# Fitting a nanobody to the strands of a cupin protein

The surface that the nanobody covered was a patch of β-strands and adjoining loops on a cupin domain-containing protein, where hydrophobic side chains lay among charged ones.

The target sequence: MMTGPVNIQKTLDSFSELWSPRIVAQFNGYDVRVAKFHGEYLWHSHQDTDELFIVAAGRLLIHLREDGVERFVTLHQGDTYVVPRGIEHKPESDDESHIIMVEPTGTLTVGDTHEDIPDHVDATTGHHVG

The starting nanobody: QGQLVESGGGLVQPGGSLRLSCADAGDTTDQTVHAWYRQAPGKERELVARIIGGEFTRYADFVKGRFTISRDNAKSTLYLQMNSLKPEDTAMYYCARRDLGEPGETYWGQGTRVTVSA

Computed backbone of the complex, before any changes:
Amino acid sequence: MMTGPVNIQKTLDSFSELWSPRIVAQFNGYDVRVAKFHGEYLWHSHQDTDELFIVAAGRLLIHLREDGVERFVTLHQGDTYVVPRGIEHKPESDDESHIIMVEPTGTLTVGDTHEDIPDHVDATTGHHVG
Amino acid sequence: QGQLVESGGGLVQPGGSLRLSCADAGDTTDQTVHAWYRQAPGKERELVARIIGGEFTRYADFVKGRFTISRDNAKSTLYLQMNSLKPEDTAMYYCARRDLGEPGETYWGQGTRVTVSA
């Protein structure tokens, strides 16, 4: 079965849910996901997988925590950043941002270790487009 | 010196506006957190708003769009614009700074008093 190209902007235009990634491509056991971020997510980590963030529009602040020590990584449009496996992190956008993520297929949005999940958080392994 | 100095407090009627200022001569990096806190009599000090790296803002729920935090890097000054003030906003307002990356101190100003009364 063959599929045609998927346009990232058209995918973003097709939904309004925050923190609810859509899978736009899968390759080599990885998903390419796109999501809308606004506000604060929850602290979480992925023990066995890294997570790649790419800012397609807007800006993103990632809170990182290792051994109780916090730091920030600030990302603007066009920036990429890899959160290493095992590192607790919490994404935040003070205005709506459009984020591309790359991570292994089946990775939960809330990670392997996480805070209590608020009602508005979509704990998913990604939504297939189409 | 590396101290924080607040100004702009005062007495205002409900519905009025004030702009608080905080002079902070220290360099701002993307690891610098500036914040406004307040403490009403008999209550614990609570976060009002914070700004990270002079850029990323967050507000306490009670603000409800009435206050705006900002930083003018050229003037080394943190601001809190307070509009639609209510009697419940009466408190001592404090400027605070913390630099992340390693364990470090939060630095506090001496505070500026805001009184909202009819």

Every structure and outcome here came from computation, and none from a binding experiment. Residues were numbered sequentially along each chain, not by an antibody scheme. Each trial altered the template, meaning the best nanobody so far, and only replacements that ranked better were carried forward.

## Trial 1

We began in CDR1 with V to I at position 33, where valine rested on the target's F72. The variant ranked better and became the template. I33 kept that contact, while the binder's Q31 reached target R71 and its T57 gained a hydrogen bond to target D94. The extra carbon may have subtly adjusted the fit.

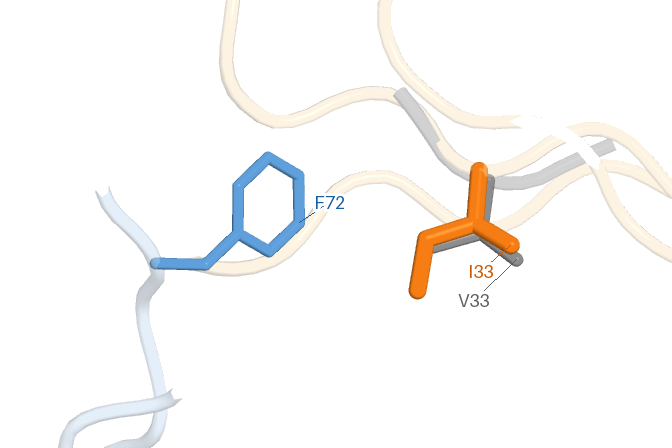
V to I at position 33, with the old side chain gray, the new one orange and target F72 blue. Here and below, any dashes link polar atoms that lie close in one sampled model; a bond that most other predictions lack is treated as absent in the text.

## Trial 2

Q to G at position 31 came with R to I at position 50. Q31 had touched target R71 and F72, hydrogen-bonding to the latter's backbone, and R50 had formed a salt bridge with target E92. The pair ranked far worse. No reliable binding arrangement emerged; losing both polar links was a plausible cause, but their shares could not be separated.

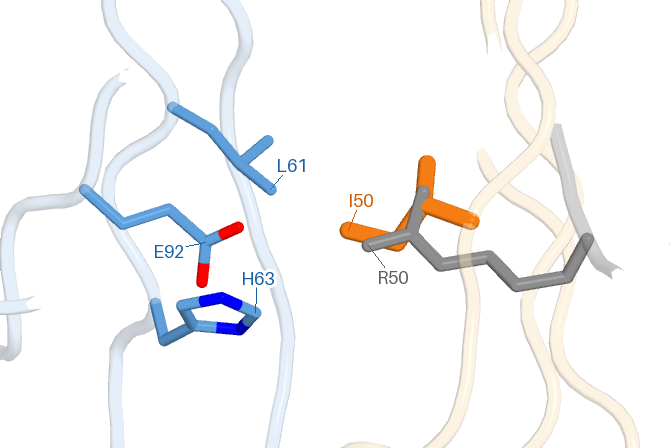
R to I at position 50, near target L61, H63 and E92.

## Trial 3

In CDR2, E to H at position 55 accompanied T to Y at position 57. E55 had touched target R59 and hydrogen-bonded to H76, while T57 had hydrogen-bonded to target D94. Binding was predicted to weaken greatly. H55 made only a backbone hydrogen bond to R59, and Y57 merely grazed R59 and D94. Contacts shifted elsewhere too, with I33 leaving target F72, which suggested a wider disturbance.

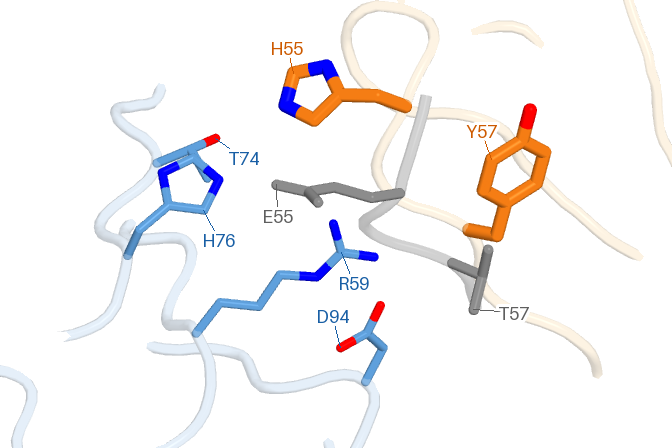
E to H at position 55 and T to Y at position 57, with target R59, T74, H76 and D94.

## Trial 4

R to G at position 58 removed a side chain that had made a salt bridge with target E40. The design ranked about the same. Glycine made no lasting contact, but the binder's R50 took up a bridge to E40, perhaps compensating.

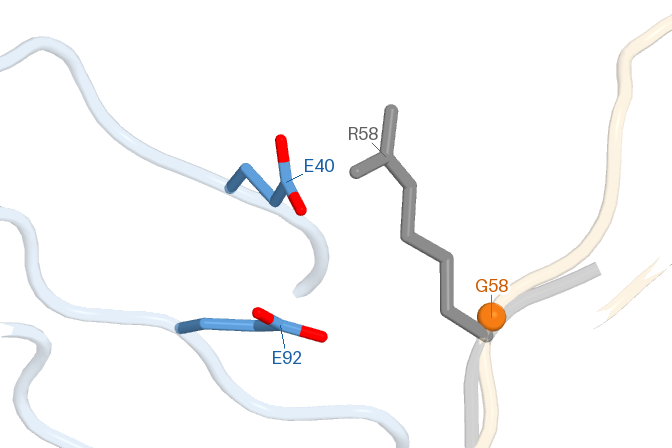
R to G at position 58, beside target E40 and E92.

## Trial 5

H to Y at position 34 changed a CDR1 residue with no consistent target contact. This replacement was predicted to strengthen binding and was kept. Y34 also stayed off the target, although the binder's E55 gained a salt bridge to target R59 and its T57 lost a hydrogen bond. The contacts offered no clear explanation.

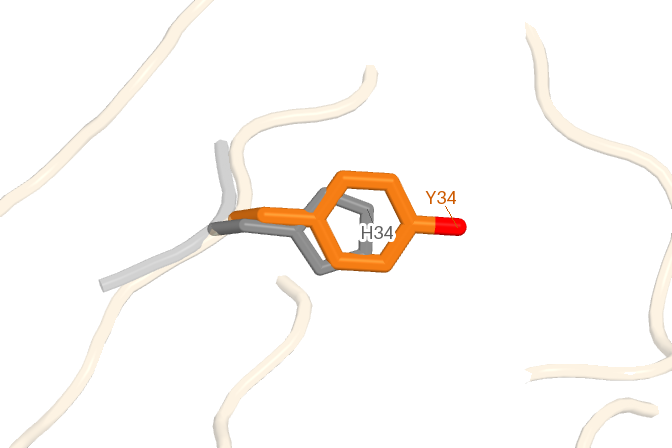
H to Y at position 34, with no target residue near enough to draw.

## Trial 6

R to L at position 50 put a hydrocarbon in place of the salt-bridge partner of target E92. The variant ranked far worse, and could not be placed on the target with confidence. As a single replacement, it pointed to R50 as an anchor, probably through its charge.

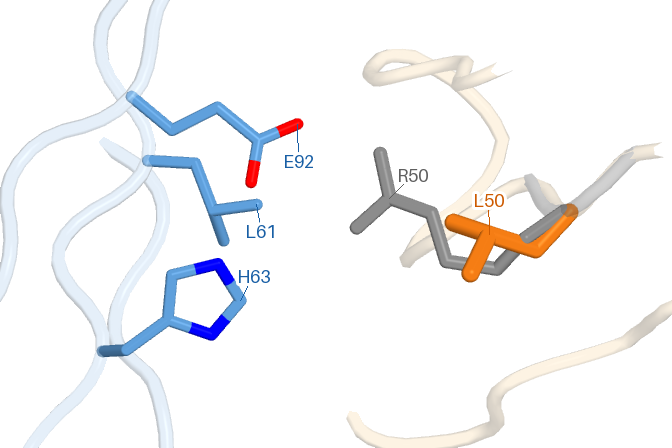
R to L at position 50, overlaid on the template's pose, with target L61, H63 and E92.

## Trial 7

In CDR3 came E to F at position 102, where glutamate had leaned on target V69. Predicted binding weakened. F102 found no stable partner, and the binder's Q31 lost its packing against target F72. The bulky ring may have fitted this spot poorly, despite the hydrophobic neighbour.

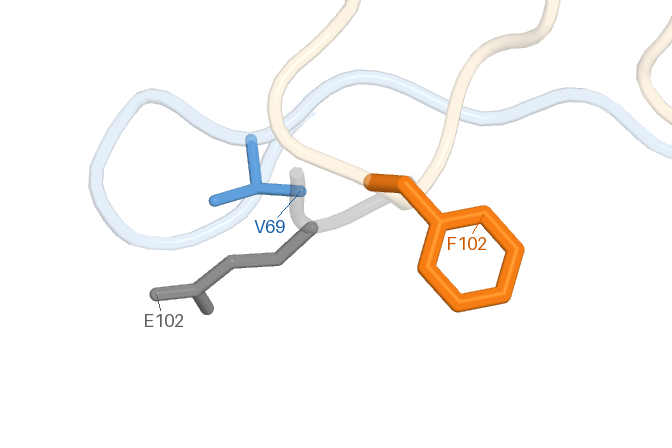
E to F at position 102, near target V69.

## Trial 8

G to D at position 53 was paired with R to K at position 58. G53 had made no regular contact, whereas R58 had lain against target E40 in a salt bridge. The pair ranked better, and both entered the template. K58 preserved the E40 contacts, and D53 brushed target T74 and H76. These modest differences did not reveal which replacement helped.

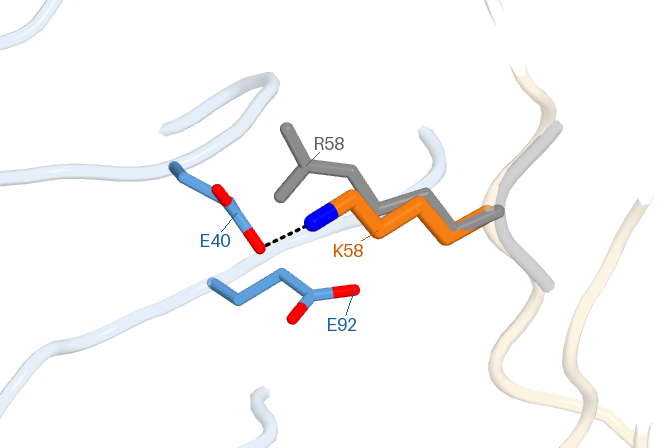
R to K at position 58, with target E40 and E92.

## Trial 9

I to V at position 33 restored the original residue where isoleucine touched target F72. The ranking was essentially unchanged, so I33 stayed. Valine also met F72, and the binder's G101 gained a backbone hydrogen bond with target E70. Isoleucine's earlier advantage apparently depended on the surrounding sequence.

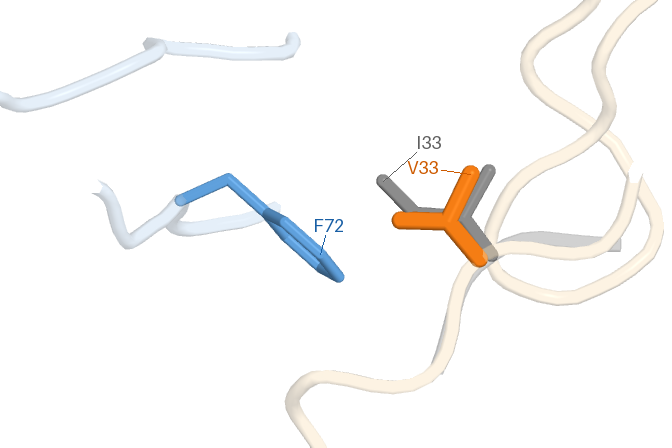
I to V at position 33, beside target F72.

## Trial 10

L to N at position 100 altered a CDR3 residue lying across target E70, R71 and F72. The design ranked worse. N100 retained R71 and F72 and hydrogen-bonded to the F72 backbone, but the binder's Q31 lost its own bond there and its contact with R71. Asparagine seemed to displace an existing hydrogen bond while giving up hydrophobic coverage.

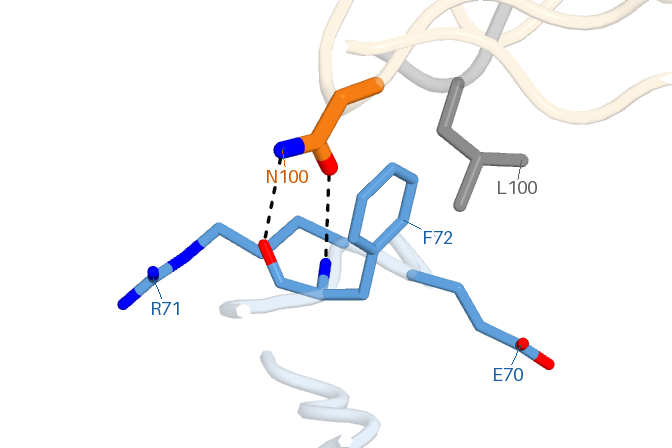
L to N at position 100, with target E70, R71 and F72.

## Trial 11

Next was F to Q at position 56, whose ring had nestled among target R59, L60, L61 and T74. This was predicted to weaken binding. Q56 kept R59 and L61 and hydrogen-bonded to the backbone of target D94. New polar links, here and elsewhere, apparently could not repay the loss of the ring's broad packing.

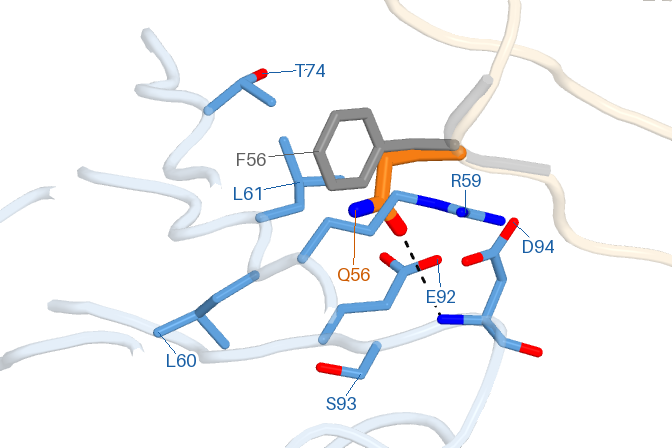
F to Q at position 56, among target residues including R59, L60, L61, T74 and D94.

## Trial 12

E to A at position 102 shortened the side chain touching target V69. Predicted binding held about level, and the template kept E102. Alanine still reached V69, as phenylalanine had not, suggesting that fit mattered more than charge here.

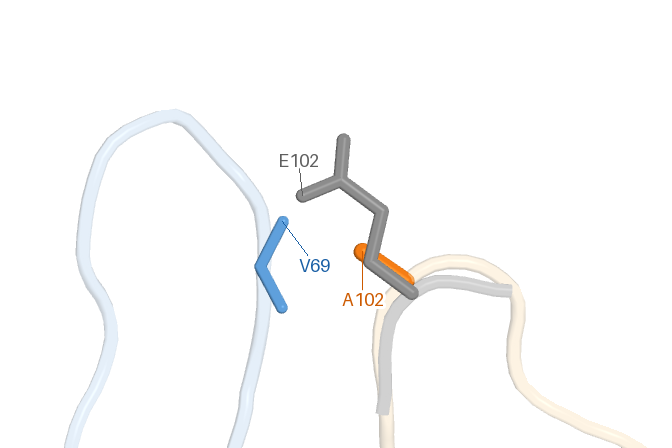
E to A at position 102, beside target V69.

## Trial 13

R to H at position 50 revisited the salt bridge with target E92. It ranked worse. Histidine, shorter and usually neutral, scarcely reached E92, supporting the inference that this position needed both length and positive charge.

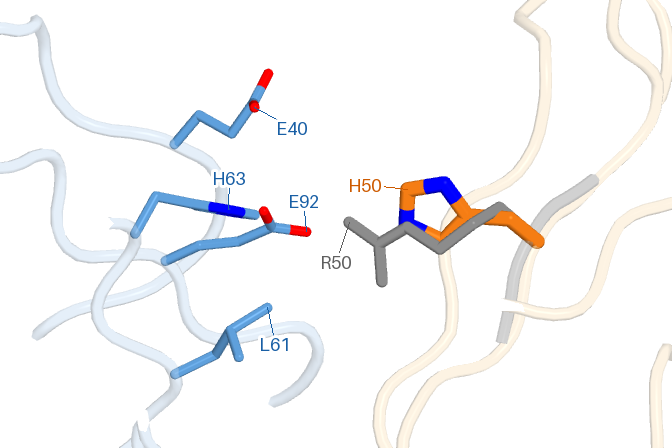
R to H at position 50, with target E40, L61, H63 and E92.

## Trial 14

E to K at position 55 reversed the charge of a residue that touched and hydrogen-bonded to target R59 and H76. The prediction was for weaker binding. K55 lost H76 and placed its positive charge close to R59, where repulsion was likely.

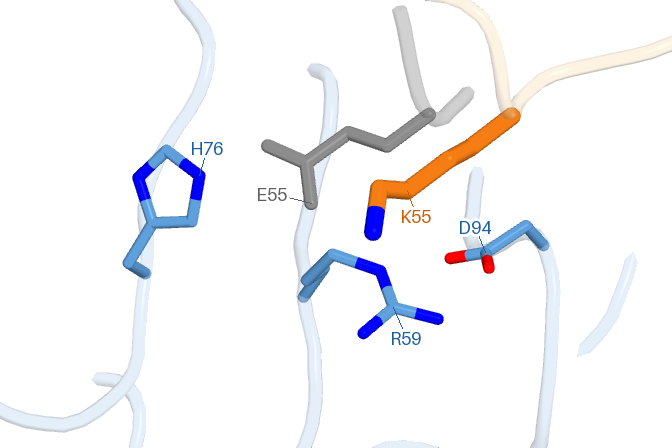
E to K at position 55, near target R59, H76 and D94.

## Trial 15

Q to S at position 31 trimmed the residue that lay against target R71 and F72 and bonded to the F72 backbone. The variant ranked worse. S31 only skimmed F72; though polar, it was probably too short to make the same hydrogen bond.

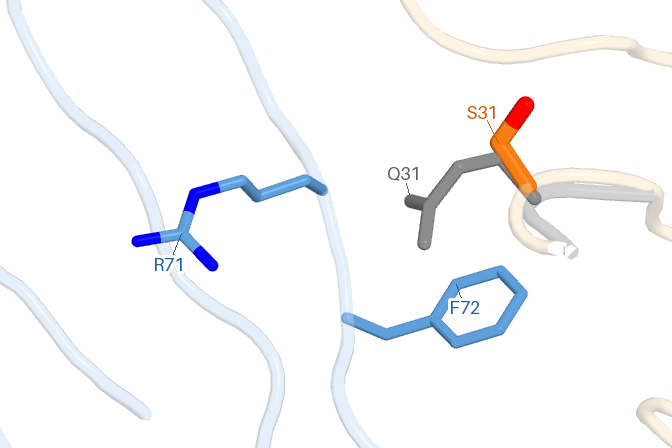
Q to S at position 31, with target R71 and F72.

## Trial 16

D to L at position 53 came with K to H at position 58. D53 had lightly touched target T74 and H76, and K58 had formed a salt bridge with target E40. Together they ranked worse. L53 settled against T74, while H58 made only glancing contact with target E40 and E92. Since glycine had been tolerated at position 58, the lost bridge alone was an uncertain explanation.

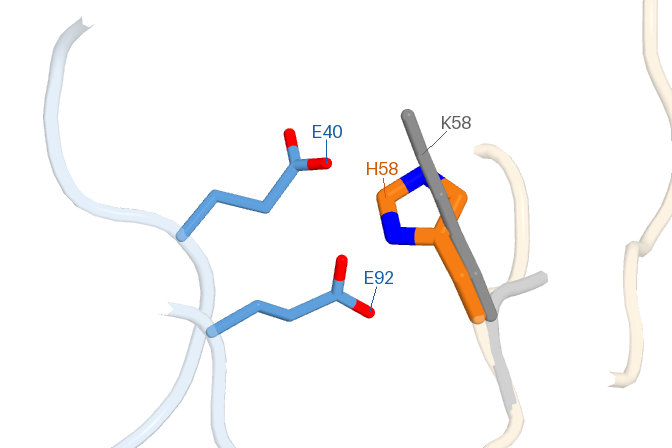
K to H at position 58, beside target E40 and E92.

## Trial 17

P to S at position 103 changed a CDR3 residue with no persistent target contact. The ranking hardly moved, and proline stayed. Serine likewise remained clear of the target. The binder's F56 gained target H76 while its E102 lost target V69, possibly an even trade.

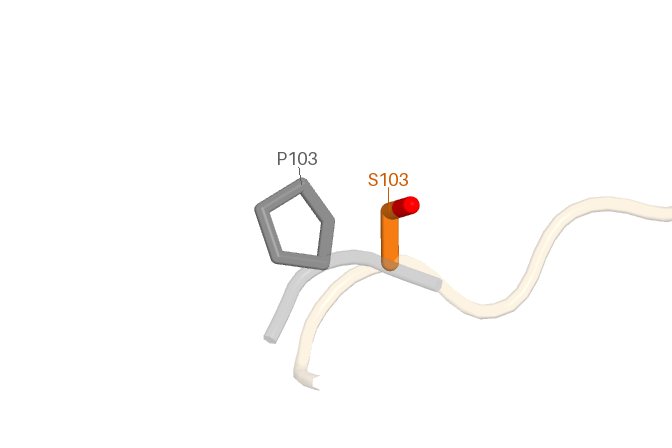
P to S at position 103, with no target residue close enough to show.

## The resulting design

The best design carried V to I at position 33, H to Y at position 34, G to D at position 53 and R to K at position 58. It ranked far better than the start, and its interface was predicted with confidence.

Its sequence: QGQLVESGGGLVQPGGSLRLSCADAGDTTDQTIYAWYRQAPGKERELVARIIDGEFTKYADFVKGRFTISRDNAKSTLYLQMNSLKPEDTAMYYCARRDLGEPGETYWGQGTRVTVSA

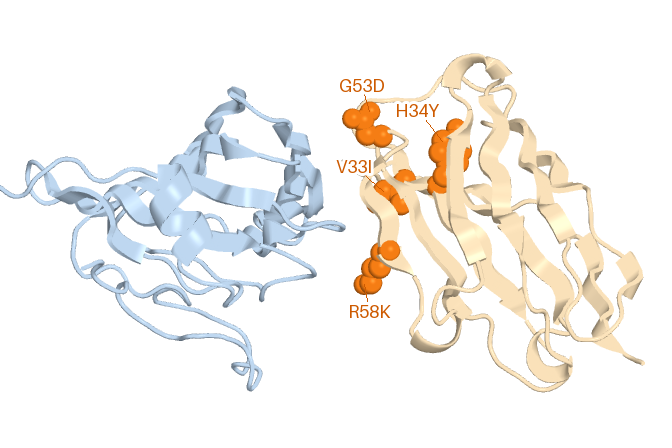
The whole complex, with the target pale blue, the nanobody pale orange and side chains that differ from the start as orange spheres.

## What this target wanted

In CDR2, the predictions favored a long, positive R50 facing target E92, an aromatic F56 spanning target R59, L60, L61 and T74, and an acidic E55 beside target R59 and H76. The binder's T57 bonded to target D94 and its K58 to target E40, though the former was never changed alone and a bridge from position 58 appeared dispensable.

Around target F72, they favored the reach of Q31 to the backbone, a hydrophobic L100, and isoleucine or valine at position 33. The binder's I52 also lay there but was never varied. Y34 helped without direct contact, D53 was favored only as part of a pair, and position 102 accepted glutamate or alanine.

The predictions argued against giving up arginine at position 50, shortening Q31, and placing a positive charge at 55 or a bulky ring at 102. They also disfavored polar amides at 56 and 100, even when those made new hydrogen bonds.